Client: The target is Hypervirulence associated protein TUDOR domain-containing protein.

Target sequence: MSAEFRKGDKVQWSSHGTTVTGTVEEKITGDTETAGRKVRASRDEPQYRVRSDKTGRDAVHKPDALKRAK

Starting antibody Fv: VH: EVQLLESGGGLVQPGGSLRLSCAASGFTLETYTMSWVRQAPGKGLEWVSSIVSFNGDTYYADSVKGRFTISRDNSKNTLYLQMNSLRAEDTAVYYCAREGRGSYGSRGALDVWGQGTTVTVSS VL: QAVLTQPASLSASPGASASLTCTLRSGISVGLFDIYWYQQKPGSPPQYLLRYFSDSNKQQGSGVPSRFSGSKDASANAGILLISGLQSEDEADYYCMILYYWKRVFGGGTKLTVL

Predicted structure:
């Protein structure tokens, strides 16, 4: 069972072997194009647009790639 | 027309307080991240504080943390900066600025600026 | 050490090109950051010019002429604002900015004189 996140939640993820800390900006529950790529998602298999604290840039990740941060 | 209008500047003694206002028109202020940016006489731009769209998270430059408070009143479409324990180095023109919509993974620029309001901290 | 360093002044002739640099501190790679550029004329607030991340990820500010463009010089760890076909109204202060750990960090600004 995947964790559910909301806009504003603080999270961590891996990018090229580096831990990135940021904020959830959007839950994605349908196919779309965001953060410079095509994203396949559904309500059963959502993805999240997240924003890096360090650079302010967005990425898209599945819930199991995200960990809650303080 | 999208506009920002700052007010509330003036002359104040060190240790004093002042509240700046920034009235927004032509857009809903809550839906954008808003910033205060200041410029001391003859100097460059210095970011002061931001309040994030919707969730209202606040961030401050180290030089003002604990003394300044950014806030907004969404019913008045107005941004505020409460400045306490003012110092001579806080003397500047204070600009209100809007962060535009981001694209392609990037955050938006400060795309709309007010005309500024002048704060002078002097004995 | 300042996060962003810009030369204090630059002069160039009408019709020529000016190349304004914004150098990031050692340990902060220019390739990872969006570089934002602002123009400020005396007595006026700054105005947004453009953002550059890469040739495929950039944004021109509303109403900003195409003779203003952005780039990066990785070997110098710098963002670059190029102004071609210089006009007298381009005489202004120019600031670069990055977002660094939620902070908006400005460079010190470059005064461009058009002679």
């Amino acid at each position: 069972m995947s964790a559910e996140f909301r806009k504003g939640d603080k999270v961590q993820w891996s990018s090229h072997g580096t831990t990135v800390t940021g904020t959830v900006e959007e839950k994605i529950t349908g196919d779309t194009e965001t953060a410079g790529r095509k994203v396949r998602a559904s309500r059963d298999e959502p993805q999240y647009r997240v924003r890096s604290d360090k650079t302010g840039r967005d990425a898209v990740h599945k819930p199991d790639a995200l960990k809650r941060a303080k | 027309e999208v506009q920002l209008l700052e007010s509330g500047g003036g002359l104040v003694q060190p240790g004093g307080s002042l509240r700046l206002s920034c009235a927004a028109s032509g857009f809903t202020l809550e839906t954008y991240t808003m910033s205060w940016v200041r410029q001391a006489p003859g100097k460059g731009l210095e970011w002061v504080s931001s309040i994030v769209s919707f969730n209202g998270d606040t961030y401050y430059a180290d030089s003002v943390k604990g003394r300044f408070t950014i806030s907004r009143d969404n019913s008045k479409n107005t941004l505020y900066l409460q400045m306490n324990s003012l110092r001579a180095e806080d003397t500047a023109v204070y600009y209100c600025a809007r962060e535009g919509r981001g694209s392609y993974g990037s955050r938006g620029a400060l795309d709309v600026w007010g005309q500024g309001t002048t704060v002078t901290v002097s004995s | 050490q300042a996060v962003l360093t810009q030369p204090a002044s630059l002069s160039a002739s009408p019709g020529a090109s000016a190349s304004l640099t914004c150098t990031l501190r050692s340990g902060i790679s220019v390739g990872l950051f969006d570089i934002y550029w602002y123009q400020q004329k005396p007595g006026s607030p700054p105005q947004y010019l453009l953002r550059y991340f890469s040739d495929s990820n950039k944004q021109q500010g509303s109403g900003v002429p195409s003779r203003f463009s952005g780039s990066k010089d990785a070997s110098a760890n710098a963002g670059i604002l190029l102004i071609s076909g210089l006009q007298s109204e381009d005489e202004a202060d120019y600031y670069c900015m990055i977002l660094y750990y939620w902070k908006r960090v400005f460079g010190g600004g470059t005064k461009l004189t058009v002679l």

Consultant: Every structure and outcome here is a computational prediction, judged at the binding interface, rather than a measurement.

Client: Numbering each chain sequentially, would binding suffer with methionine in place of light-chain Phe53 and phenylalanine in place of light-chain Tyr101?

Consultant: The starting antibody has no reliable placement on the target, so the old contacts are unknown. Yes, predicted binding suffers. The variant's placement is also uncertain, leaving no structural explanation.

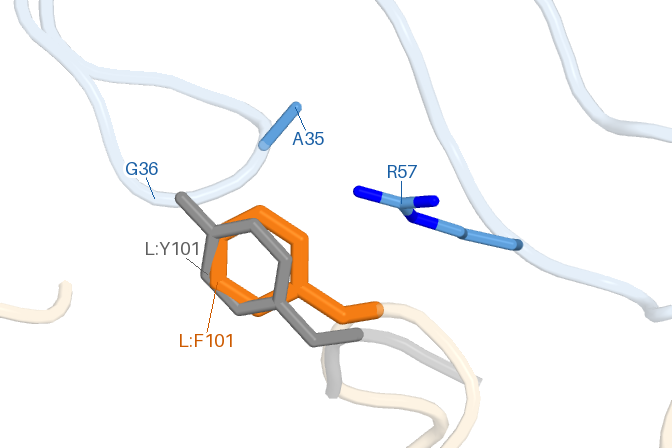
Phenylalanine in place of light-chain Tyr101, with the old side chain in gray overlaid on the variant's pose, the new one in orange, and target Ala35, Gly36 and Arg57 in blue. Each close-up shows one of several predicted models, with close polar atoms joined by dashes; only those that persist from model to model count as bonds in the text.

Client: Does leucine in place of light-chain Tyr101, alone, weaken or strengthen the association?

Consultant: It weakens the predicted association. Tyrosine's ring or hydroxyl may matter, but neither model is dependable enough to show how.

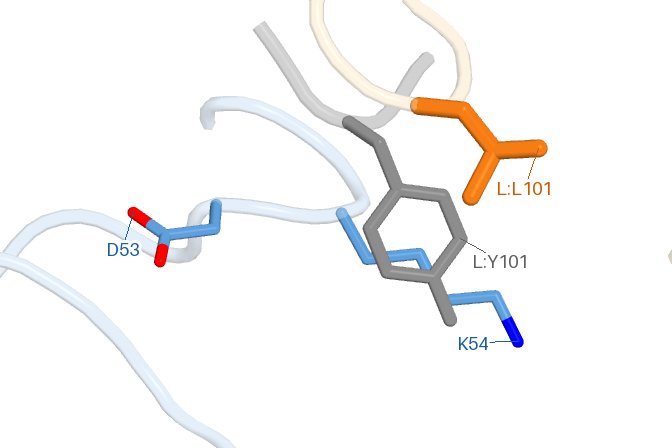
Leucine in place of light-chain Tyr101, with target Asp53 and Lys54.

Client: Do serine in place of heavy-chain Tyr104 and glutamate in place of light-chain Leu32 leave affinity intact?

Consultant: Their old contacts are likewise unknown. Predicted affinity actually increases greatly, and this becomes the parent sequence. The antibody now adopts a credible pose, with Glu32 in CDR-L1 forming a salt bridge to target Lys54. Ser104 in CDR-H3 makes no lasting contact. The charge pair may anchor the complex, though removing tyrosine's bulk could also contribute.

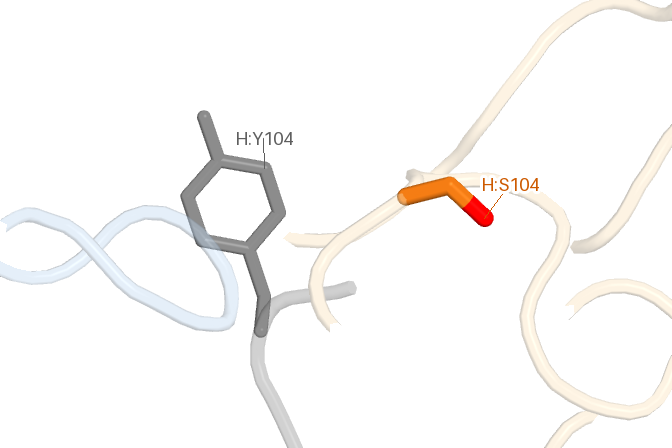
Serine in place of heavy-chain Tyr104, overlaid on the variant's pose, with no target residue close enough to draw.

Client: Would leucine in place of light-chain Tyr101 and histidine in place of light-chain Arg104 make binding worse or better?

Consultant: Both sit in CDR-L3. Tyr101 lies against target Lys54, their backbones hydrogen-bonded, while Arg104 is near the similarly charged target Arg51. Predicted binding is much worse, and the pose becomes uncertain. Any relief of repulsion apparently fails to compensate for leucine, which is also unfavorable alone.

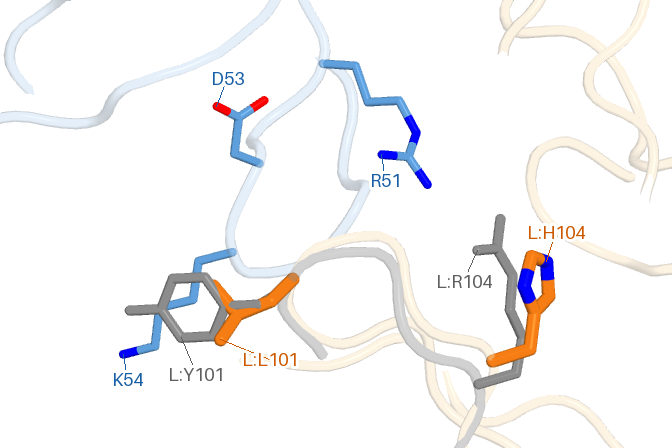
Leucine and histidine in place of light-chain Tyr101 and Arg104, with target Arg51, Asp53 and Lys54.

Client: Is binding preserved, improved or reduced with tyrosine in place of both heavy-chain Val52 and light-chain Trp102?

Consultant: Val52 in CDR-H2 has no consistent partner. Trp102 in CDR-L3 rests against target Arg51 and Asp53, hydrogen-bonding to the latter. Modelled binding is improved, and both changes enter the parent sequence.

Tyr52 reaches target Arg51, while Tyr102 keeps the Asp53 contacts and adds a hydrogen bond to target Thr23. Heavy-chain Phe54 and Arg107 gain packing against target Thr23 and Asp58, respectively, and light-chain Arg104 no longer crowds target Arg51. Longer reach at one position and a well-placed hydroxyl at the other plausibly help, but their shares are inseparable.

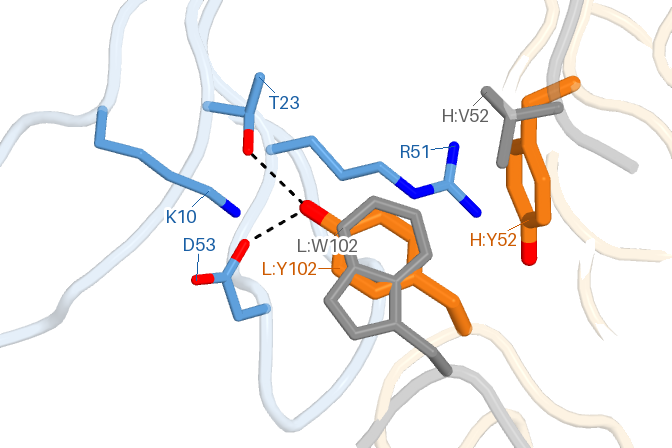
Tyrosines in place of light-chain Trp102 and heavy-chain Val52, with target Lys10, Thr23, Arg51 and Asp53.

Client: Does a variant with lysine in place of light-chain Glu32 and glutamine in place of light-chain Tyr100 gain or lose affinity?

Consultant: Both old residues engage target Lys54, Glu32 by a salt bridge and Tyr100 by packing. Predicted affinity falls sharply, and no trustworthy pose remains. Lysine probably turns attraction into repulsion, while glutamine removes a ring that supports the target lysine.

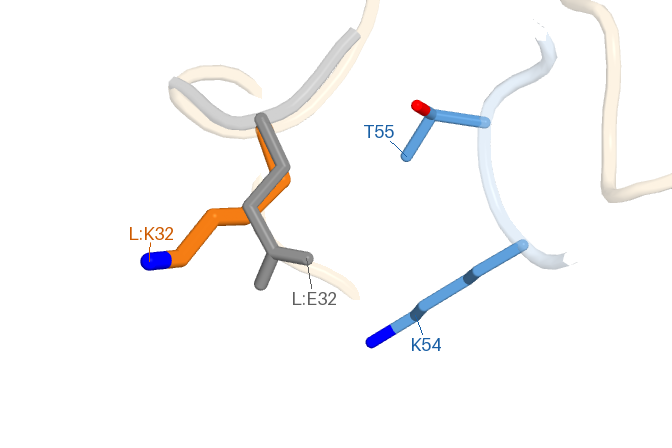
Lysine in place of light-chain Glu32, overlaid on the parent's pose, with target Lys54 and Thr55.

Client: Would binding suffer with phenylalanine in place of light-chain Leu99 and asparagine in place of light-chain Tyr101?

Consultant: Leu99 in CDR-L3 only grazes target Arg51, Lys54, Thr55 and Gly56. Tyr101 now has packing and backbone hydrogen bonds with both target Asp53 and Lys54. Yes, binding is expected to suffer.

Phe99 presses against target Arg51, Thr55 and Gly56, but Asn101 retains only the backbone bond to Lys54. Heavy-chain Tyr52 and Arg107 and light-chain Phe33 also lose contacts, so the added packing may come at its neighbors' expense.

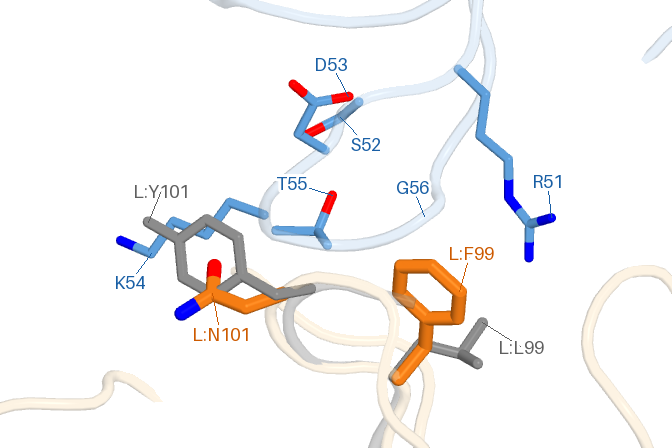
Phenylalanine and asparagine in place of light-chain Leu99 and Tyr101, with target Arg51 through Gly56.

Client: Do histidine in place of heavy-chain Phe54 and glutamate in place of light-chain Phe53 weaken or strengthen the association?

Consultant: Phe54 in CDR-H2 covers target Thr23, Glu25 and Arg51, and Phe53 in CDR-L2 leans on target Arg57. The computed association weakens. His54 touches target Lys7 and Thr23 instead, and heavy-chain Tyr52 loses target Arg51. Glu53 forms a salt bridge to Arg57, but light-chain Asp34 loses its own, suggesting that one bridge merely replaces another while packing erodes.

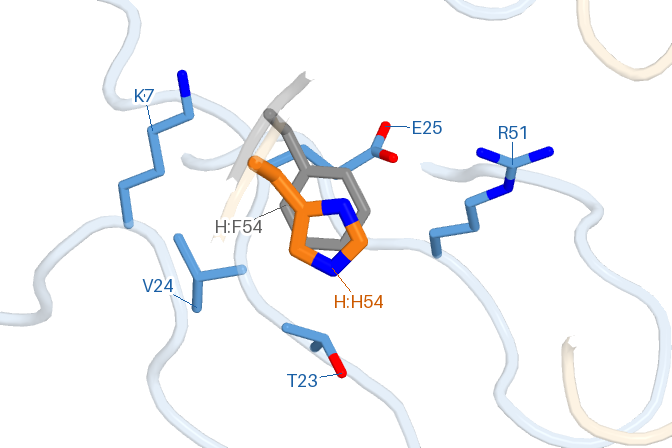
Histidine in place of heavy-chain Phe54, with target Lys7, Thr23, Glu25 and Arg51.

Client: Does threonine in place of light-chain Leu99 leave affinity intact?

Consultant: That leucine makes only the glancing contacts already described. Predicted affinity actually increases, and threonine joins the parent sequence. Thr99 just brushes target Lys54 and Thr55, so contacts do not explain the gain. A smaller, polar residue may sit more comfortably beside this target loop.

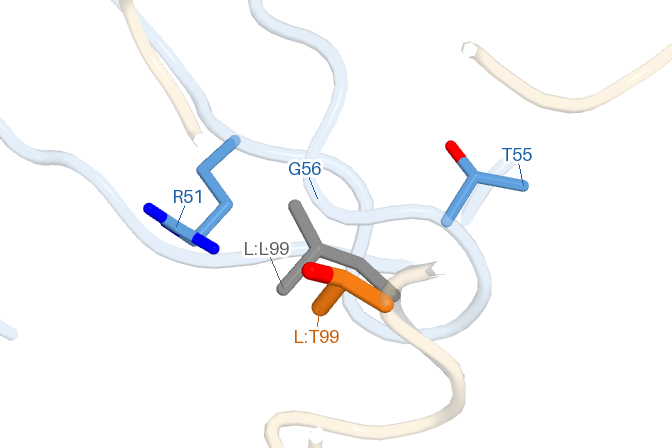
Threonine in place of light-chain Leu99, with target Arg51, Thr55 and Gly56.

Client: Would aspartate in place of heavy-chain Glu99 make binding worse or better?

Consultant: Glu99 in CDR-H3 forms a salt bridge with target Arg51. Binding is predicted to be far worse. Asp99 has no stable target contact, heavy-chain Arg107 loses its hydrogen bond to target Gly56 and its packing against Asp58, and light-chain Tyr102 slips off target Arg51. Aspartate keeps the charge but is one carbon shorter, so reach is the likely problem.

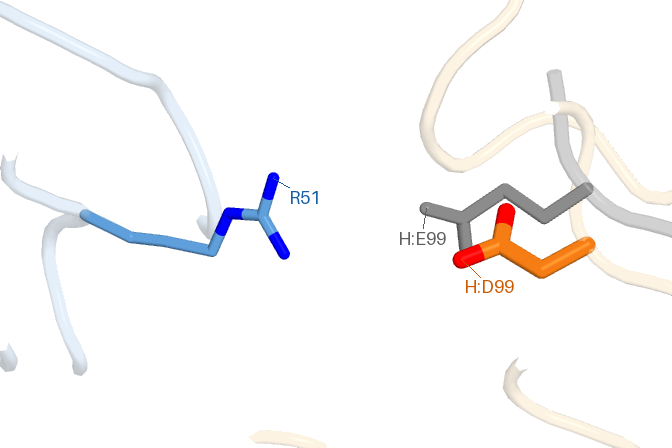
Aspartate in place of heavy-chain Glu99, with target Arg51.

Client: Is binding preserved, improved or reduced with tryptophan in place of heavy-chain Tyr52 and arginine in place of light-chain Tyr101?

Consultant: Tyr52 rests on target Arg51, and Tyr101 holds target Asp53 and Lys54. Modelled binding is greatly reduced, with no convincing placement. Arginine may be repelled by Lys54, or tryptophan may be too bulky, but no contacts confirm either idea.

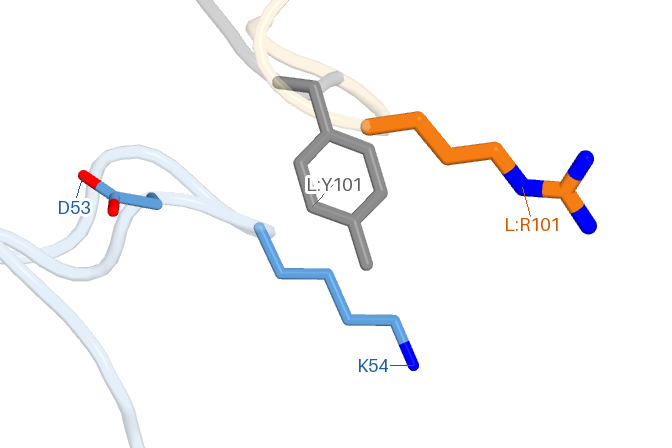
Arginine in place of light-chain Tyr101, with target Asp53 and Lys54.

Client: With valine in place of heavy-chain Tyr52 and aspartate in place of light-chain Tyr101, is affinity gained or lost?

Consultant: These are the same tyrosines, contacting target Arg51, Asp53 and Lys54. Much predicted affinity is lost, and the antibody shifts. Val52 meets target Thr23, and Asp101 keeps only the backbone bond to Lys54. Heavy-chain Phe54 moves from target Thr23 and Glu25 to Gly8, while heavy-chain Arg107 loses its salt bridge with Glu25. One or both tyrosines probably help keep the antibody aligned.

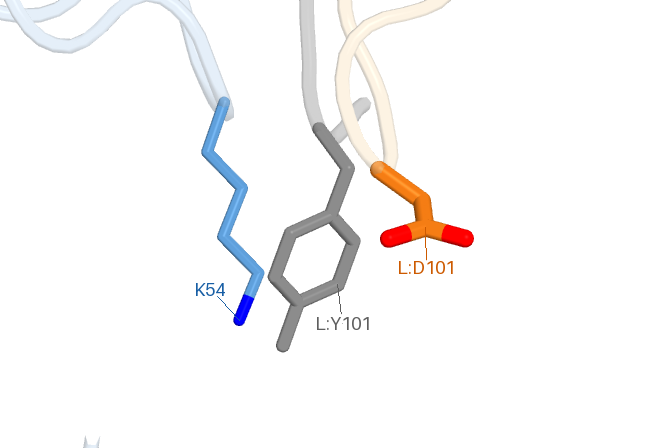
Aspartate in place of light-chain Tyr101, overlaid on the variant's pose, with target Lys54.

Client: Would binding suffer with methionine in place of light-chain Asp34 and phenylalanine in place of light-chain Thr99?

Consultant: Asp34 in CDR-L1 sits against target Arg57 in a salt bridge, while Thr99 skims target Lys54 and Thr55. Yes, predicted binding suffers badly, and the pose is unresolved. Methionine cannot supply the charge pair, and phenylalanine may crowd the loop. Either could be responsible.

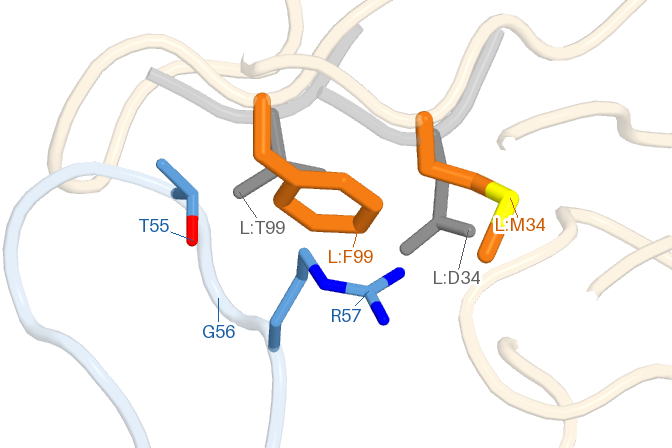
Methionine and phenylalanine in place of light-chain Asp34 and Thr99, overlaid on the parent's pose, with target Thr55, Gly56 and Arg57.

Client: Do tyrosine in place of light-chain Phe53 and histidine in place of light-chain Tyr102 weaken or strengthen the association?

Consultant: Phe53 contacts target Arg57. Tyr102 hydrogen-bonds to target Thr23 and Asp53 and lies against Arg51 and Asp53. The predicted association weakens. Tyr53 keeps Arg57, while His102 engages only Asp53, adding a backbone bond. Light-chain Phe33 and Tyr101 also lose some packing. Histidine's shorter reach is a plausible cause, though it is not isolated here.

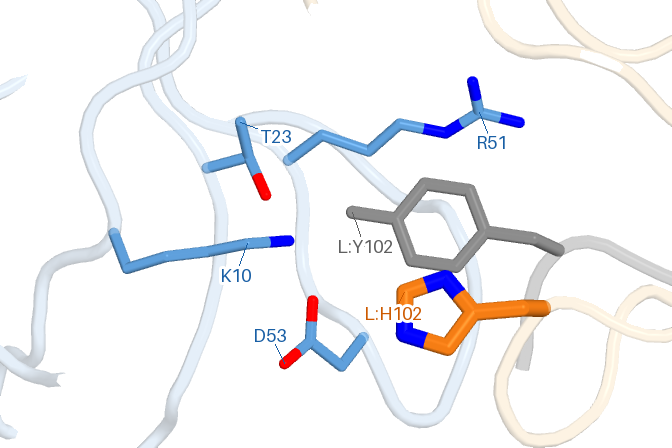
Histidine in place of light-chain Tyr102, with target Lys10, Thr23, Arg51 and Asp53.

Client: Do glycine in place of light-chain Tyr101 and asparagine in place of light-chain Tyr102 leave affinity intact?

Consultant: Together these tyrosines span target Thr23, Arg51, Asp53 and Lys54. No, computed affinity drops steeply, and the antibody has no clear position. Both rings are gone, and glycine may loosen the backbone that bonds to the target loop.

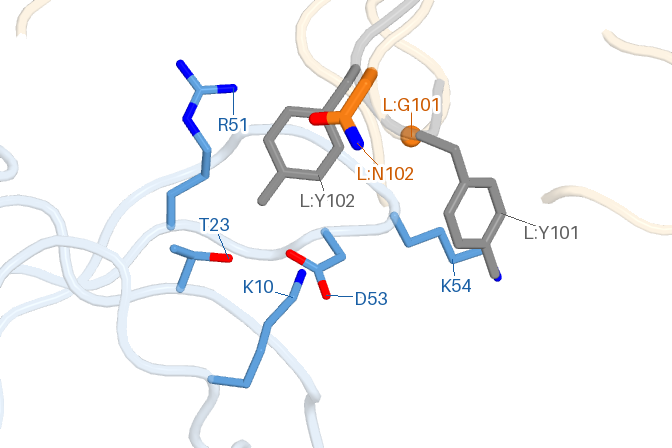
Glycine and asparagine in place of light-chain Tyr101 and Tyr102, overlaid on the parent's pose, with target Thr23, Arg51, Asp53 and Lys54.

Client: Would tyrosine in place of heavy-chain Phe54 and valine in place of light-chain Glu32 make binding worse or better?

Consultant: Phe54 now nestles among target Lys7, Thr23, Glu25 and Arg51, and Glu32 pairs with target Lys54. Expected binding is far worse, with a pose too doubtful to interpret. Valine cannot form the salt bridge, and the added hydroxyl may fit poorly at Phe54's site.

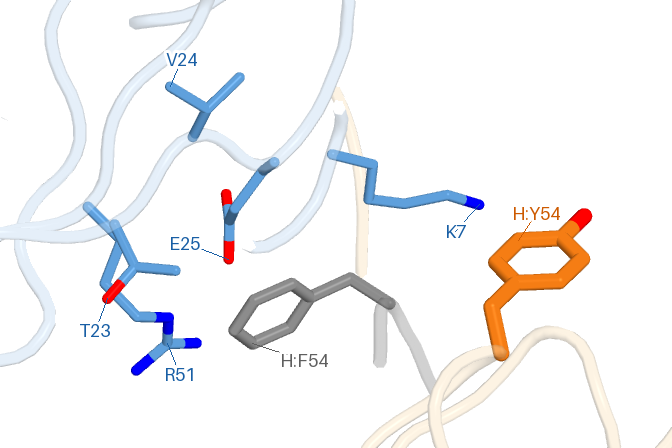
Tyrosine in place of heavy-chain Phe54, overlaid on the parent's pose, with target Lys7, Thr23, Glu25 and Arg51.

Client: Does a variant with tryptophan in place of heavy-chain Tyr52 and tyrosine in place of heavy-chain Phe54 gain or lose affinity?

Consultant: Both old rings touch target Arg51, with Phe54 also reaching Lys7, Thr23 and Glu25. It loses a great deal of predicted affinity. Trp52 still meets Arg51, but Tyr54 keeps only Lys7. Light-chain Tyr101 and Tyr102 lose packing against target Asp53 and Arg51, respectively. This suggests little room to enlarge the pair.

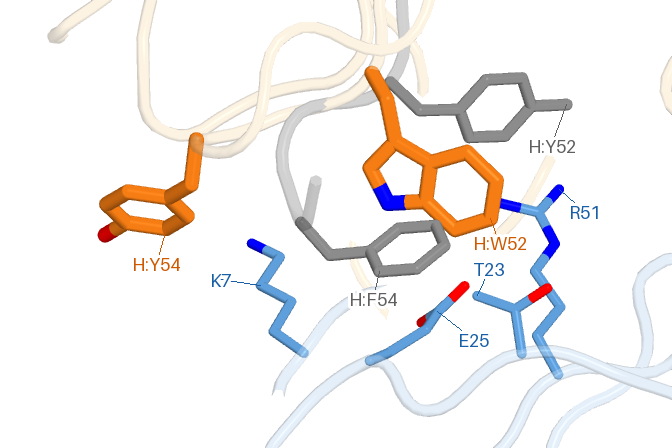
Tryptophan and tyrosine in place of heavy-chain Tyr52 and Phe54, overlaid on the variant's pose, with target Lys7, Thr23, Glu25 and Arg51.

Client: Would binding suffer with tryptophan in place of heavy-chain Ser53 and asparagine in place of light-chain Tyr101?

Consultant: Ser53 in CDR-H2 has no regular partner, whereas Tyr101 holds target Asp53 and Lys54. No, predicted binding stays about level, and the parent sequence is kept. Trp53 gains packing against target Lys7 and Glu25, while Asn101 retains only the backbone bond to Lys54. Heavy-chain Arg107 and light-chain Arg51 also move clear of target Arg49 and Arg57, respectively. New packing and reduced repulsion may offset the missing tyrosine.

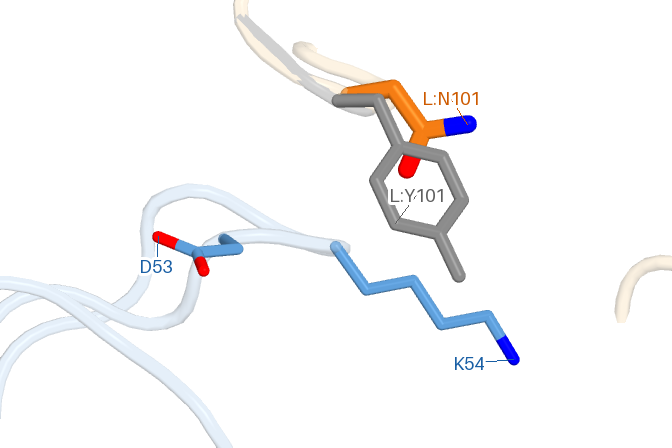
Asparagine in place of light-chain Tyr101, with target Asp53 and Lys54.

Client: Which variant ranks best overall?

Consultant: The one carrying heavy-chain Tyr52 and Ser104 with light-chain Glu32, Thr99 and Tyr102. Its interface is confidently modelled, and its predicted binding far exceeds that of the start.

Its sequence: VH: EVQLLESGGGLVQPGGSLRLSCAASGFTLETYTMSWVRQAPGKGLEWVSSIYSFNGDTYYADSVKGRFTISRDNSKNTLYLQMNSLRAEDTAVYYCAREGRGSSGSRGALDVWGQGTTVTVSS VL: QAVLTQPASLSASPGASASLTCTLRSGISVGEFDIYWYQQKPGSPPQYLLRYFSDSNKQQGSGVPSRFSGSKDASANAGILLISGLQSEDEADYYCMITYYYKRVFGGGTKLTVL

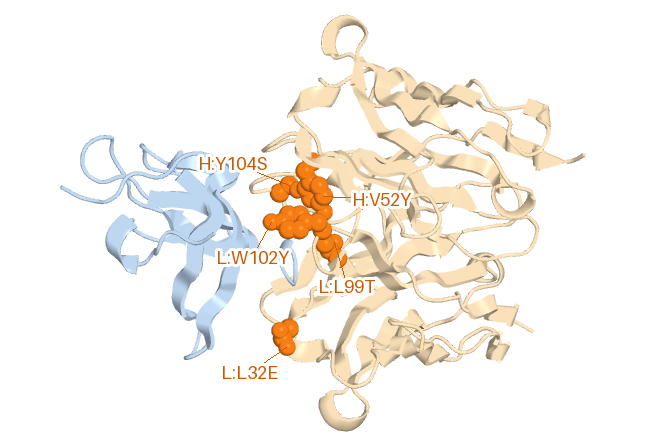
The whole complex, with the target pale blue, the antibody pale orange, and side chains that differ from the start as orange spheres.

Client: What does this target want from a binder?

Consultant: The predictions favor acidic side chains facing its positive charges: light-chain Glu32 at target Lys54, light-chain Asp34 at target Arg57, and heavy-chain Glu99 at target Arg51, where glutamate's length appears important. Heavy-chain Arg107 supplies the opposite charge for target Glu25 and Asp58.

Around those pairs, they favor aromatic rings of suitable size. Heavy-chain Tyr52 and Phe54 cover the target strands around Arg51, and light-chain Phe53 supports target Arg57. Light-chain Phe33, Tyr100 and Tyr101 surround the target's Lys54 loop, and light-chain Tyr102 links target Thr23 and Asp53. Small residues are favored at light-chain 99 and possibly heavy-chain 104.

They disfavor shortening heavy-chain Glu99 and replacing light-chain Tyr101 without compensation. Paired changes also argue, less directly, against removing or reversing the light-chain acidic charges and against enlarging the two CDR-H2 rings.